User: The target is a phage Gp36 family protein from Luteibacter.

Target sequence: MQITAAQLVTRFGAEEIAAIAVPKWLDPLTPDQMSAAANGDDLSQWADAAKLSAQSALSRIETVSGRAATELAYYLRFRAPTADAPVWLPDDTLELARYHLYDAAGNADSTVRLRYQDVIKRLKALMDEDAANGVSEGDKGGAPVVISNPRVFSRNTLRRW

Starting minibinder: GGGGIIKAAQELEDEYQEIFRDESDPFREEFREFFKEFMRKIQEIREEYEEEADDDDEERREEIEKRIESLLRQLKYALERFKKFLAEERKQ

Folding the sequences together gives this model.
Amino acid sequence: MQITAAQLVTRFGAEEIAAIAVPKWLDPLTPDQMSAAANGDDLSQWADAAKLSAQSALSRIETVSGRAATELAYYLRFRAPTADAPVWLPDDTLELARYHLYDAAGNADSTVRLRYQDVIKRLKALMDEDAANGVSEGDKGGAPVVISNPRVFSRNTLRRW
Amino acid sequence: GGGGIIKAAQELEDEYQEIFRDESDPFREEFREFFKEFMRKIQEIREEYEEEADDDDEERREEIEKRIESLLRQLKYALERFKKFLAEERKQ
């Protein structure tokens, strides 16, 4: 699964995402600037300082999204290739990425950590259930299939700028 | 023109390396990855120009030089901001 900056902004708001995605050593982005960057708008006409902050924020988001995707792949490794994603999985996926943004920013507080722990508990329960079902249906052998949905988890590439 | 760009890039690389000479921490590691990605982008632009094979196209050459100069200015600004950030962290 790939997580995009646009999804994070839509779910959590541009102000929150800008605060944790822009490195502390750069100028802050306004919410409108964060949204524009996350949506892939052309940044070529922006002032250098804002362009730099947007590029750095998108890079941090890409890094933490990859970490969240690796976590998801672990917990989904027993899932049947034909299984529907649980309805809660897309939202919990975004919660994983948000936690990692807070952690990268050095700002993870108890509320964010508790939400993360709840997500991990749900993922672990899903993994245990999938493992038990795989035993019942027979071992198919091989690694679990990583589920990818371009509309939900599209990678926002830096090459568009 | 082109010699000025190469010299500016080398000077920036030298300044960047001084930041990492004696210390490592999460902020320096993040900035290192940012700097490497920026330099990689500049190198790709230079390689694109060299692969087009027509050295007589002065307008194309000037366009590429302007792109590289803009990226180097952005990277220099980021480096100065990062140095300021490190100095402020040491005061605390």

All structures and binding outcomes here come from computed predictions, not from measurements.

In the first trial, what does F38->Y in the binder's second helix do?

Advisor: Predicted affinity stays about the same. F38 rests against the target's L52, whereas tyrosine hydrogen-bonds to the target's Q55. Trading a nonpolar contact for a polar one appears to come out even, and the starting design remains the incumbent.

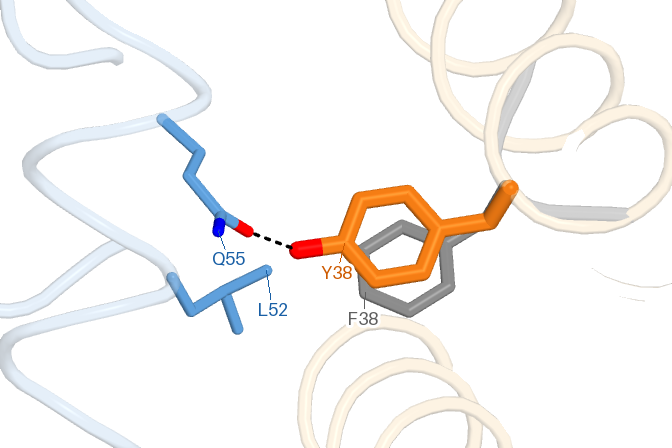
F38->Y is shown near the target's L52 and Q55, with the old side chain gray, the new one orange and target residues blue. Only one of the repeated predictions is pictured each time, with dashes for its possible hydrogen bonds; the description keeps to bonds found in a majority of the models.

User: What about E30->H, in the same helix?

Advisor: Predicted affinity decreases. E30 forms a salt bridge with the target's R60, while histidine lies against the target's A104 and hydrogen-bonds to its backbone. The binder shifts, and its F34 loses contact with the target's W25. A stiff ring may be a poor substitute for a flexible polar side chain here. E30 stays.

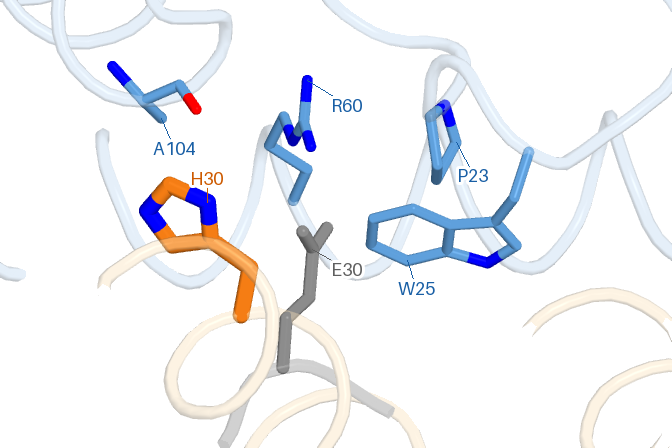
E30->H is shown with the target's P23, W25, R60 and A104.

User: How does Q74->L in the third helix fare?

Advisor: It increases predicted affinity and becomes the incumbent. Glutamine touches only D48 on a target helix, but leucine also reaches the neighboring A49, whose methyl group plausibly suits a nonpolar partner. Elsewhere, the binder's F34 meets the target's L26, its R81 settles against W25, and its K41 hydrogen-bonds to Q55, although its Y77 gives up a hydrogen bond to the target's D27.

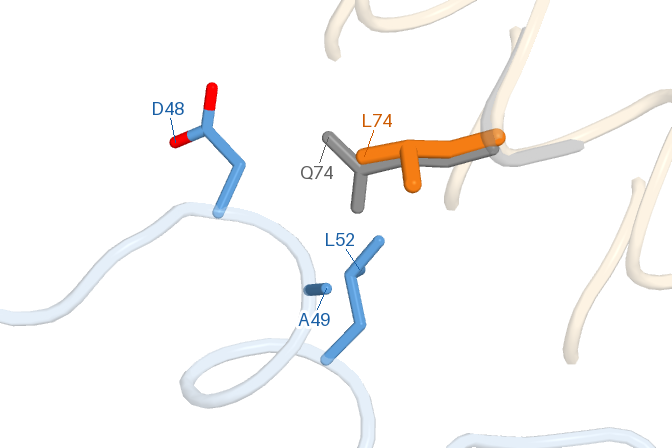
Q74->L is shown by the target's D48, A49 and L52, with the old binder laid onto the new pose.

User: And R81->V, further along that helix?

Advisor: Predicted affinity decreases, so R81 is retained. Arginine lies along W25 and L26 in a target loop, hydrogen-bonds to their backbone and forms a salt bridge with the target's D27. Valine keeps only the W25 contact, presumably because it lacks both the reach and the charged tip. The binder also moves, bringing its E37 near the target's like-charged E62.

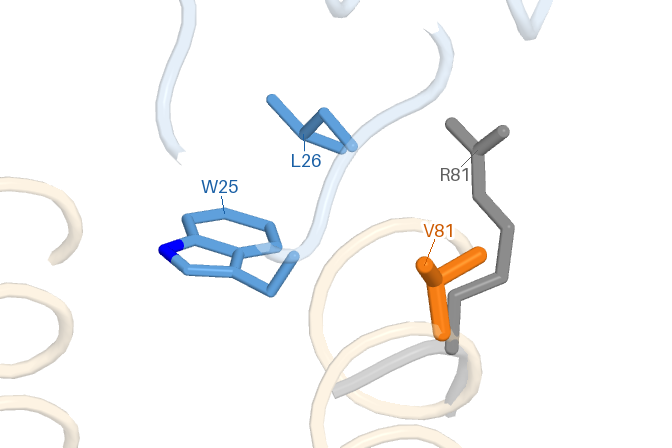
R81->V is shown by the target's W25 and L26, with the old binder laid onto the new pose.

User: What happens with E37->N in the second helix?

Advisor: Predicted affinity is essentially unchanged. Neither side chain makes a lasting contact with the target, which probably explains why removing the charge matters so little. The incumbent stands.

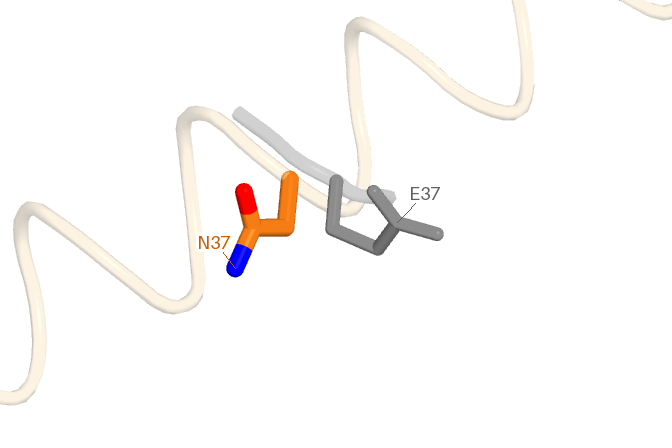
E37->N is shown, with no target residue close enough to be drawn.

User: Suppose E37->N comes together with F82->Y in the third helix.

Advisor: The pair leaves predicted affinity about level and is not kept. In a shifted pose, N37 hydrogen-bonds to the target's T63, and Y82 sits against the target's W25 as phenylalanine does. The binder's Y77 gains contacts with the target's A49 and L52, while its L74 leaves A49 and its F34 leaves L26. These gains and losses may cancel.

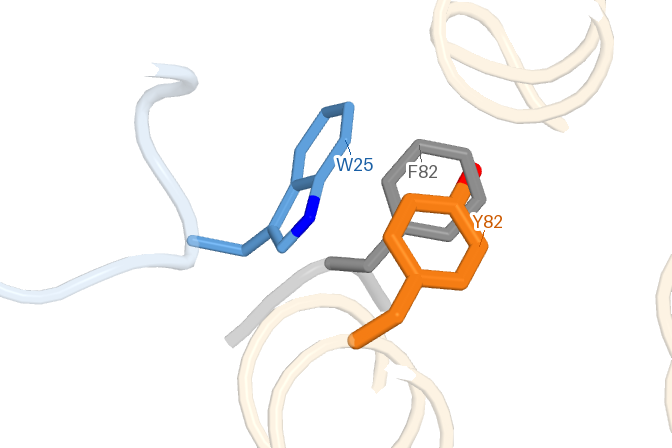
F82->Y is shown beside the target's W25.

User: What does F85->G, also in the third helix, do?

Advisor: Predicted affinity holds roughly steady. F85 lies against K24 and W25 in the target loop, whereas glycine, with no side chain, only grazes the target's W161. The ring therefore seems dispensable, perhaps because other binder residues still cover W25. With nothing gained, F85 stays.

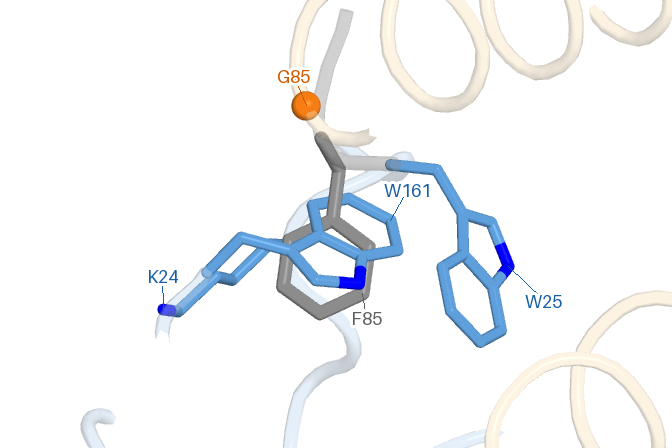
F85->G is shown with the target's K24, W25 and W161.

User: How about F31->A in the second helix?

Advisor: This replacement decreases predicted affinity and is dropped. Alanine still touches the target's W25, but offers far less surface than phenylalanine. The binder shifts: its F38, L71 and L74 meet the target's W161, while the F34 contact with L26, the L74 contact with A49 and the K41 hydrogen bond to Q55 disappear. The large ring probably helps seat the binder against the loop.

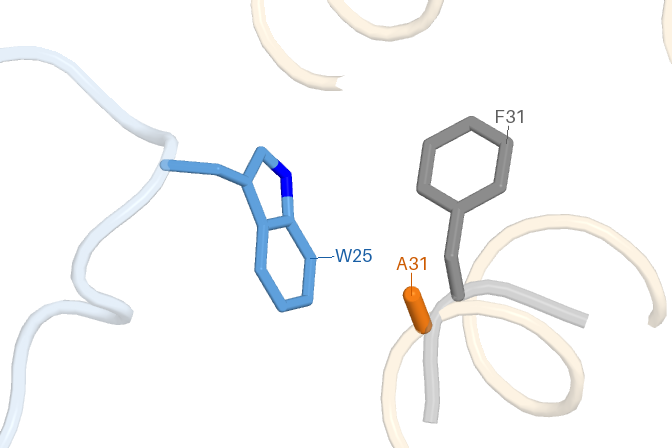
F31->A is shown by the target's W25, with the old binder laid onto the new pose.

User: What does the binder's E30->M give?

Advisor: A large decrease in predicted affinity. In the incumbent, E30 both touches the target's W25 and pairs with its R60. Methionine keeps only the W25 contact, the pose changes, and the binder's K41 loses its hydrogen bond to the target's Q55. Methionine is flexible but has no polar tip, which may suit it poorly to a place beside arginine. The glutamate is retained.

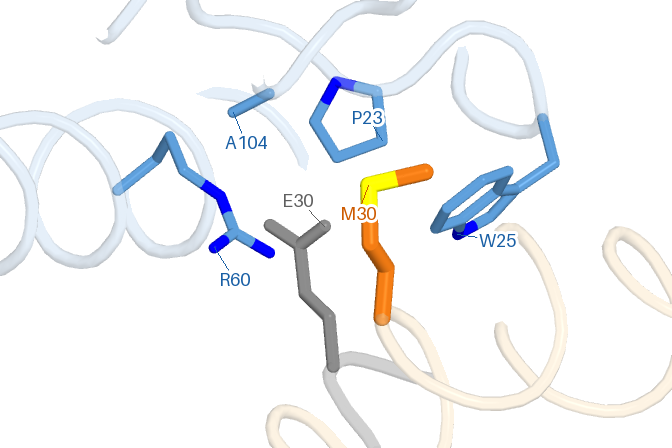
E30->M is shown with the target's P23, W25, R60 and A104.

User: And F34->I in the second helix with S70->L in the third?

Advisor: Together they decrease predicted affinity, so neither is kept. F34 touches the target's L26, while isoleucine touches W25 instead. S70 has no regular partner, and leucine merely brushes the target's K51. As the binder shifts, its R73 gains a salt bridge with the target's D48, but its L74 leaves A49. Either replacement could be responsible for the loss.

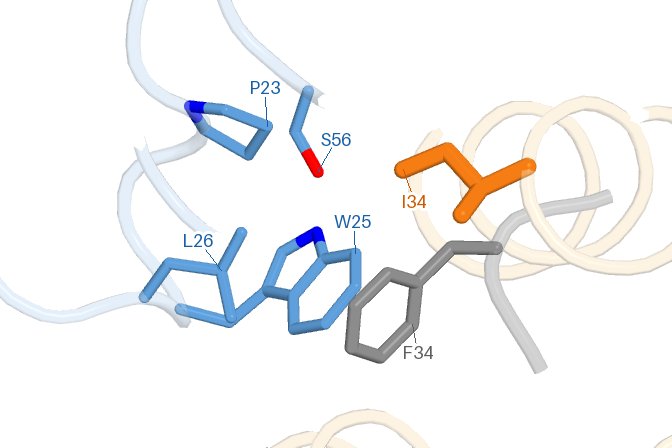
F34->I is shown with the target's P23, W25, L26 and S56.

User: What if the binder takes S70->L with F82->Y?

Advisor: Predicted affinity decreases, and the incumbent stands. Y82 preserves the contact with the target's W25, and L70 only skims the target's D48, so the contacts don't explain the drop. Both trials containing S70->L lose ground, perhaps because leucine sits poorly near charged residues, but it is not tested alone.

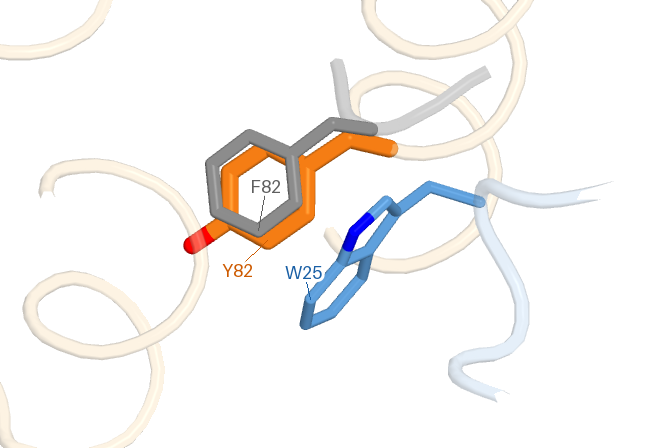
F82->Y is shown next to the target's W25.

User: How do L71->Q and F82->Y, both in the third helix, fare together?

Advisor: Predicted affinity increases greatly, and both enter the incumbent. L71 lies against the target's acidic D48, whereas glutamine hydrogen-bonds to the target's Q55. Y82 keeps the W25 contact. In the new pose, the binder's F27 meets the target's K24, its E30 forms a salt bridge with that lysine, and its F34 reaches P23. Lost are the K41 hydrogen bond to Q55, the L74 contact with A49 and the R81 contact with W25. An amide plausibly suits this polar part of the target helix better than leucine does, though the gain belongs to the pair.

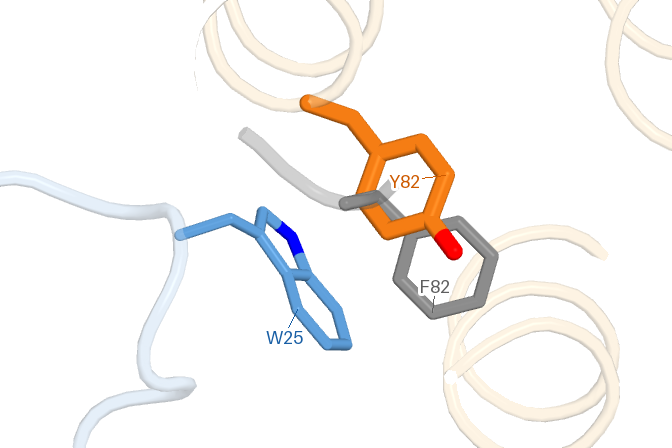
F82->Y is shown alongside the target's W25.

User: What does E30->Q do to this binder?

Advisor: Predicted affinity hardly moves, so E30 stays. Glutamine still touches the target's W25 but gives up the salt bridges with K24 and R60. Elsewhere, the binder's R40 and I42 pick up contacts with the target's V152 and W161, which may compensate. The charge thus seems optional, provided the side chain keeps glutamate's shape and a polar tip.

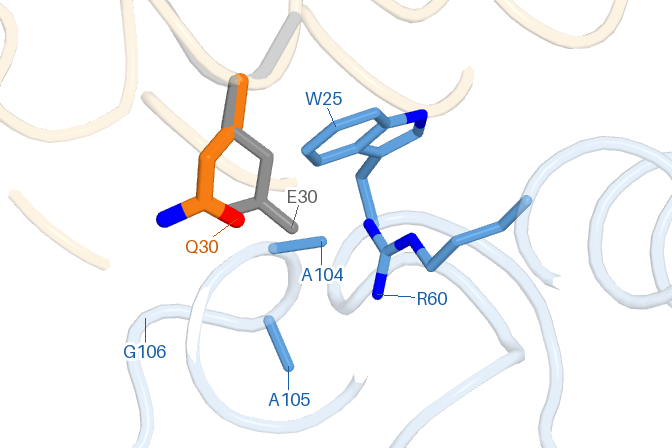
E30->Q is shown with the target's W25, R60, A104, A105 and G106, with the old binder laid onto the new pose.

User: And E30->W at that position?

Advisor: Predicted affinity decreases sharply, and the replacement is discarded. Tryptophan spreads over the target's V22, P23, K24, W25 and A105, but forms neither salt bridge. Since glutamine manages without those bridges, their loss is unlikely to be the whole reason. More likely, a bulky, mostly nonpolar ring fits this charged spot badly, however much it touches.

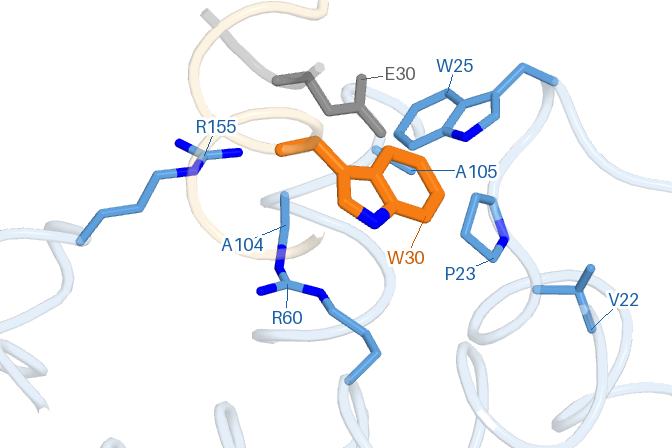
E30->W is shown with the target's V22, P23, W25, R60, A104, A105 and R155.

User: What comes of Y77->L in the third helix?

Advisor: Predicted affinity increases, making this the incumbent. Tyrosine hydrogen-bonds to the target's D27 and lies against A49 and L52. Leucine gives up that bond, keeps both nonpolar contacts and adds one with D48. The binder's R81 also loses its hydrogen bond to the backbone of the target's W25. A compact aliphatic side chain seems to fit the target helix well enough to outweigh these losses.

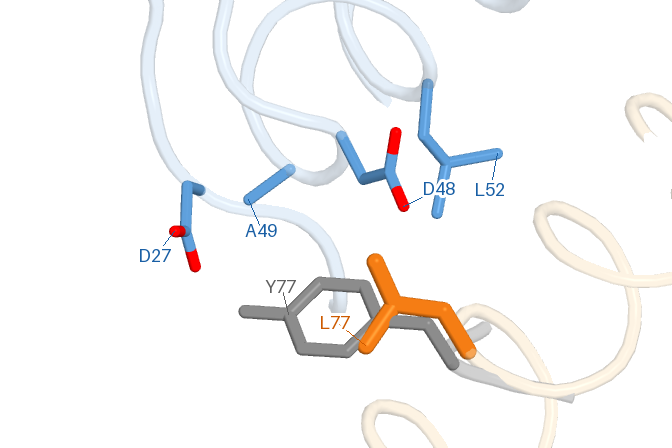
Y77->L is shown with the target's D27, D48, A49 and L52.

User: What about the binder's Q71->Y?

Advisor: It decreases predicted affinity, so Q71 is retained. Glutamine hydrogen-bonds to the target's Q55, while tyrosine makes only a glancing contact with it. The rigid ring probably cannot place its hydroxyl where the flexible amide reaches, which supports a role for Q71 in the earlier paired gain.

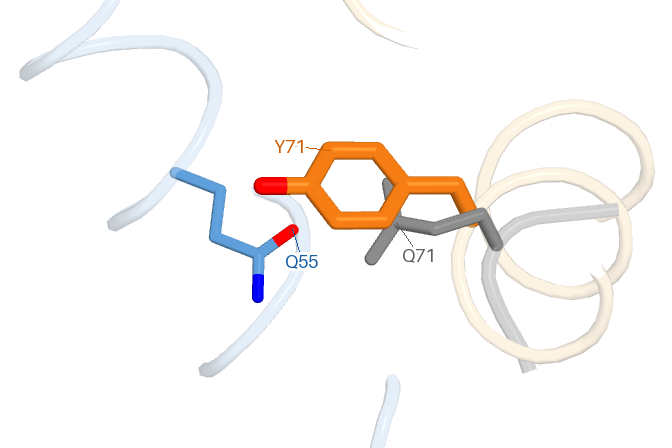
Q71->Y is shown beside the target's Q55.

User: Which design is best overall, and what does this target want from a binder?

Advisor: The best design carries L71->Q, Q74->L, Y77->L and F82->Y, all in the third helix. Its predicted affinity is far higher than the starting design's, and its interface is modelled with confidence.

Final sequence: GGGGIIKAAQELEDEYQEIFRDESDPFREEFREFFKEFMRKIQEIREEYEEEADDDDEERREEIEKRIESQLRLLKLALERYKKFLAEERKQ

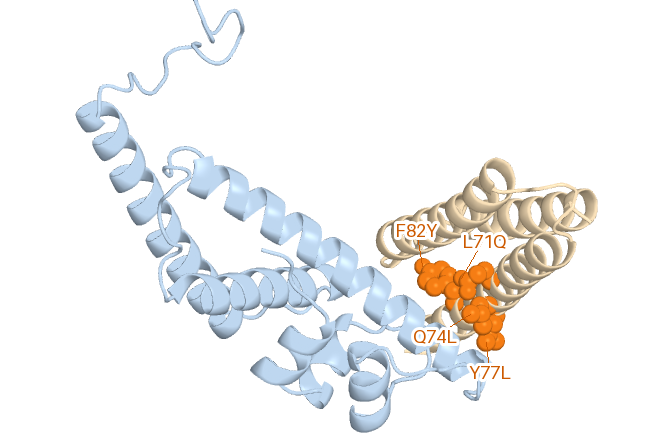
The whole final complex is shown with the target pale blue, the binder pale orange and the side chains that differ from the start as orange spheres.

The predictions favor a binder that holds both the target's P23 to D27 loop and its helix from D48 to Q55. At the loop, the binder's F31, F34, Y82 and F85 gather around W25. Position 31 appears to need a large ring, while the ring at 85 can be spared. Binder position 81 favors arginine, which lies along the target's L26 and pairs with its D27. Position 30, near the target's R60, favors a flexible polar side chain, either glutamate or glutamine.

On the target helix, the predictions favor leucines at binder positions 74 and 77 to cover the patch formed by D48, A49 and L52, and glutamine at 71 to hydrogen-bond to Q55. Position 38 accepts phenylalanine or tyrosine.

They argue against histidine, methionine or tryptophan at binder position 30, alanine at 31, tyrosine at 71 and valine at 81. Leucine at 70 and isoleucine at 34 are also suspect, though each is seen only in combination.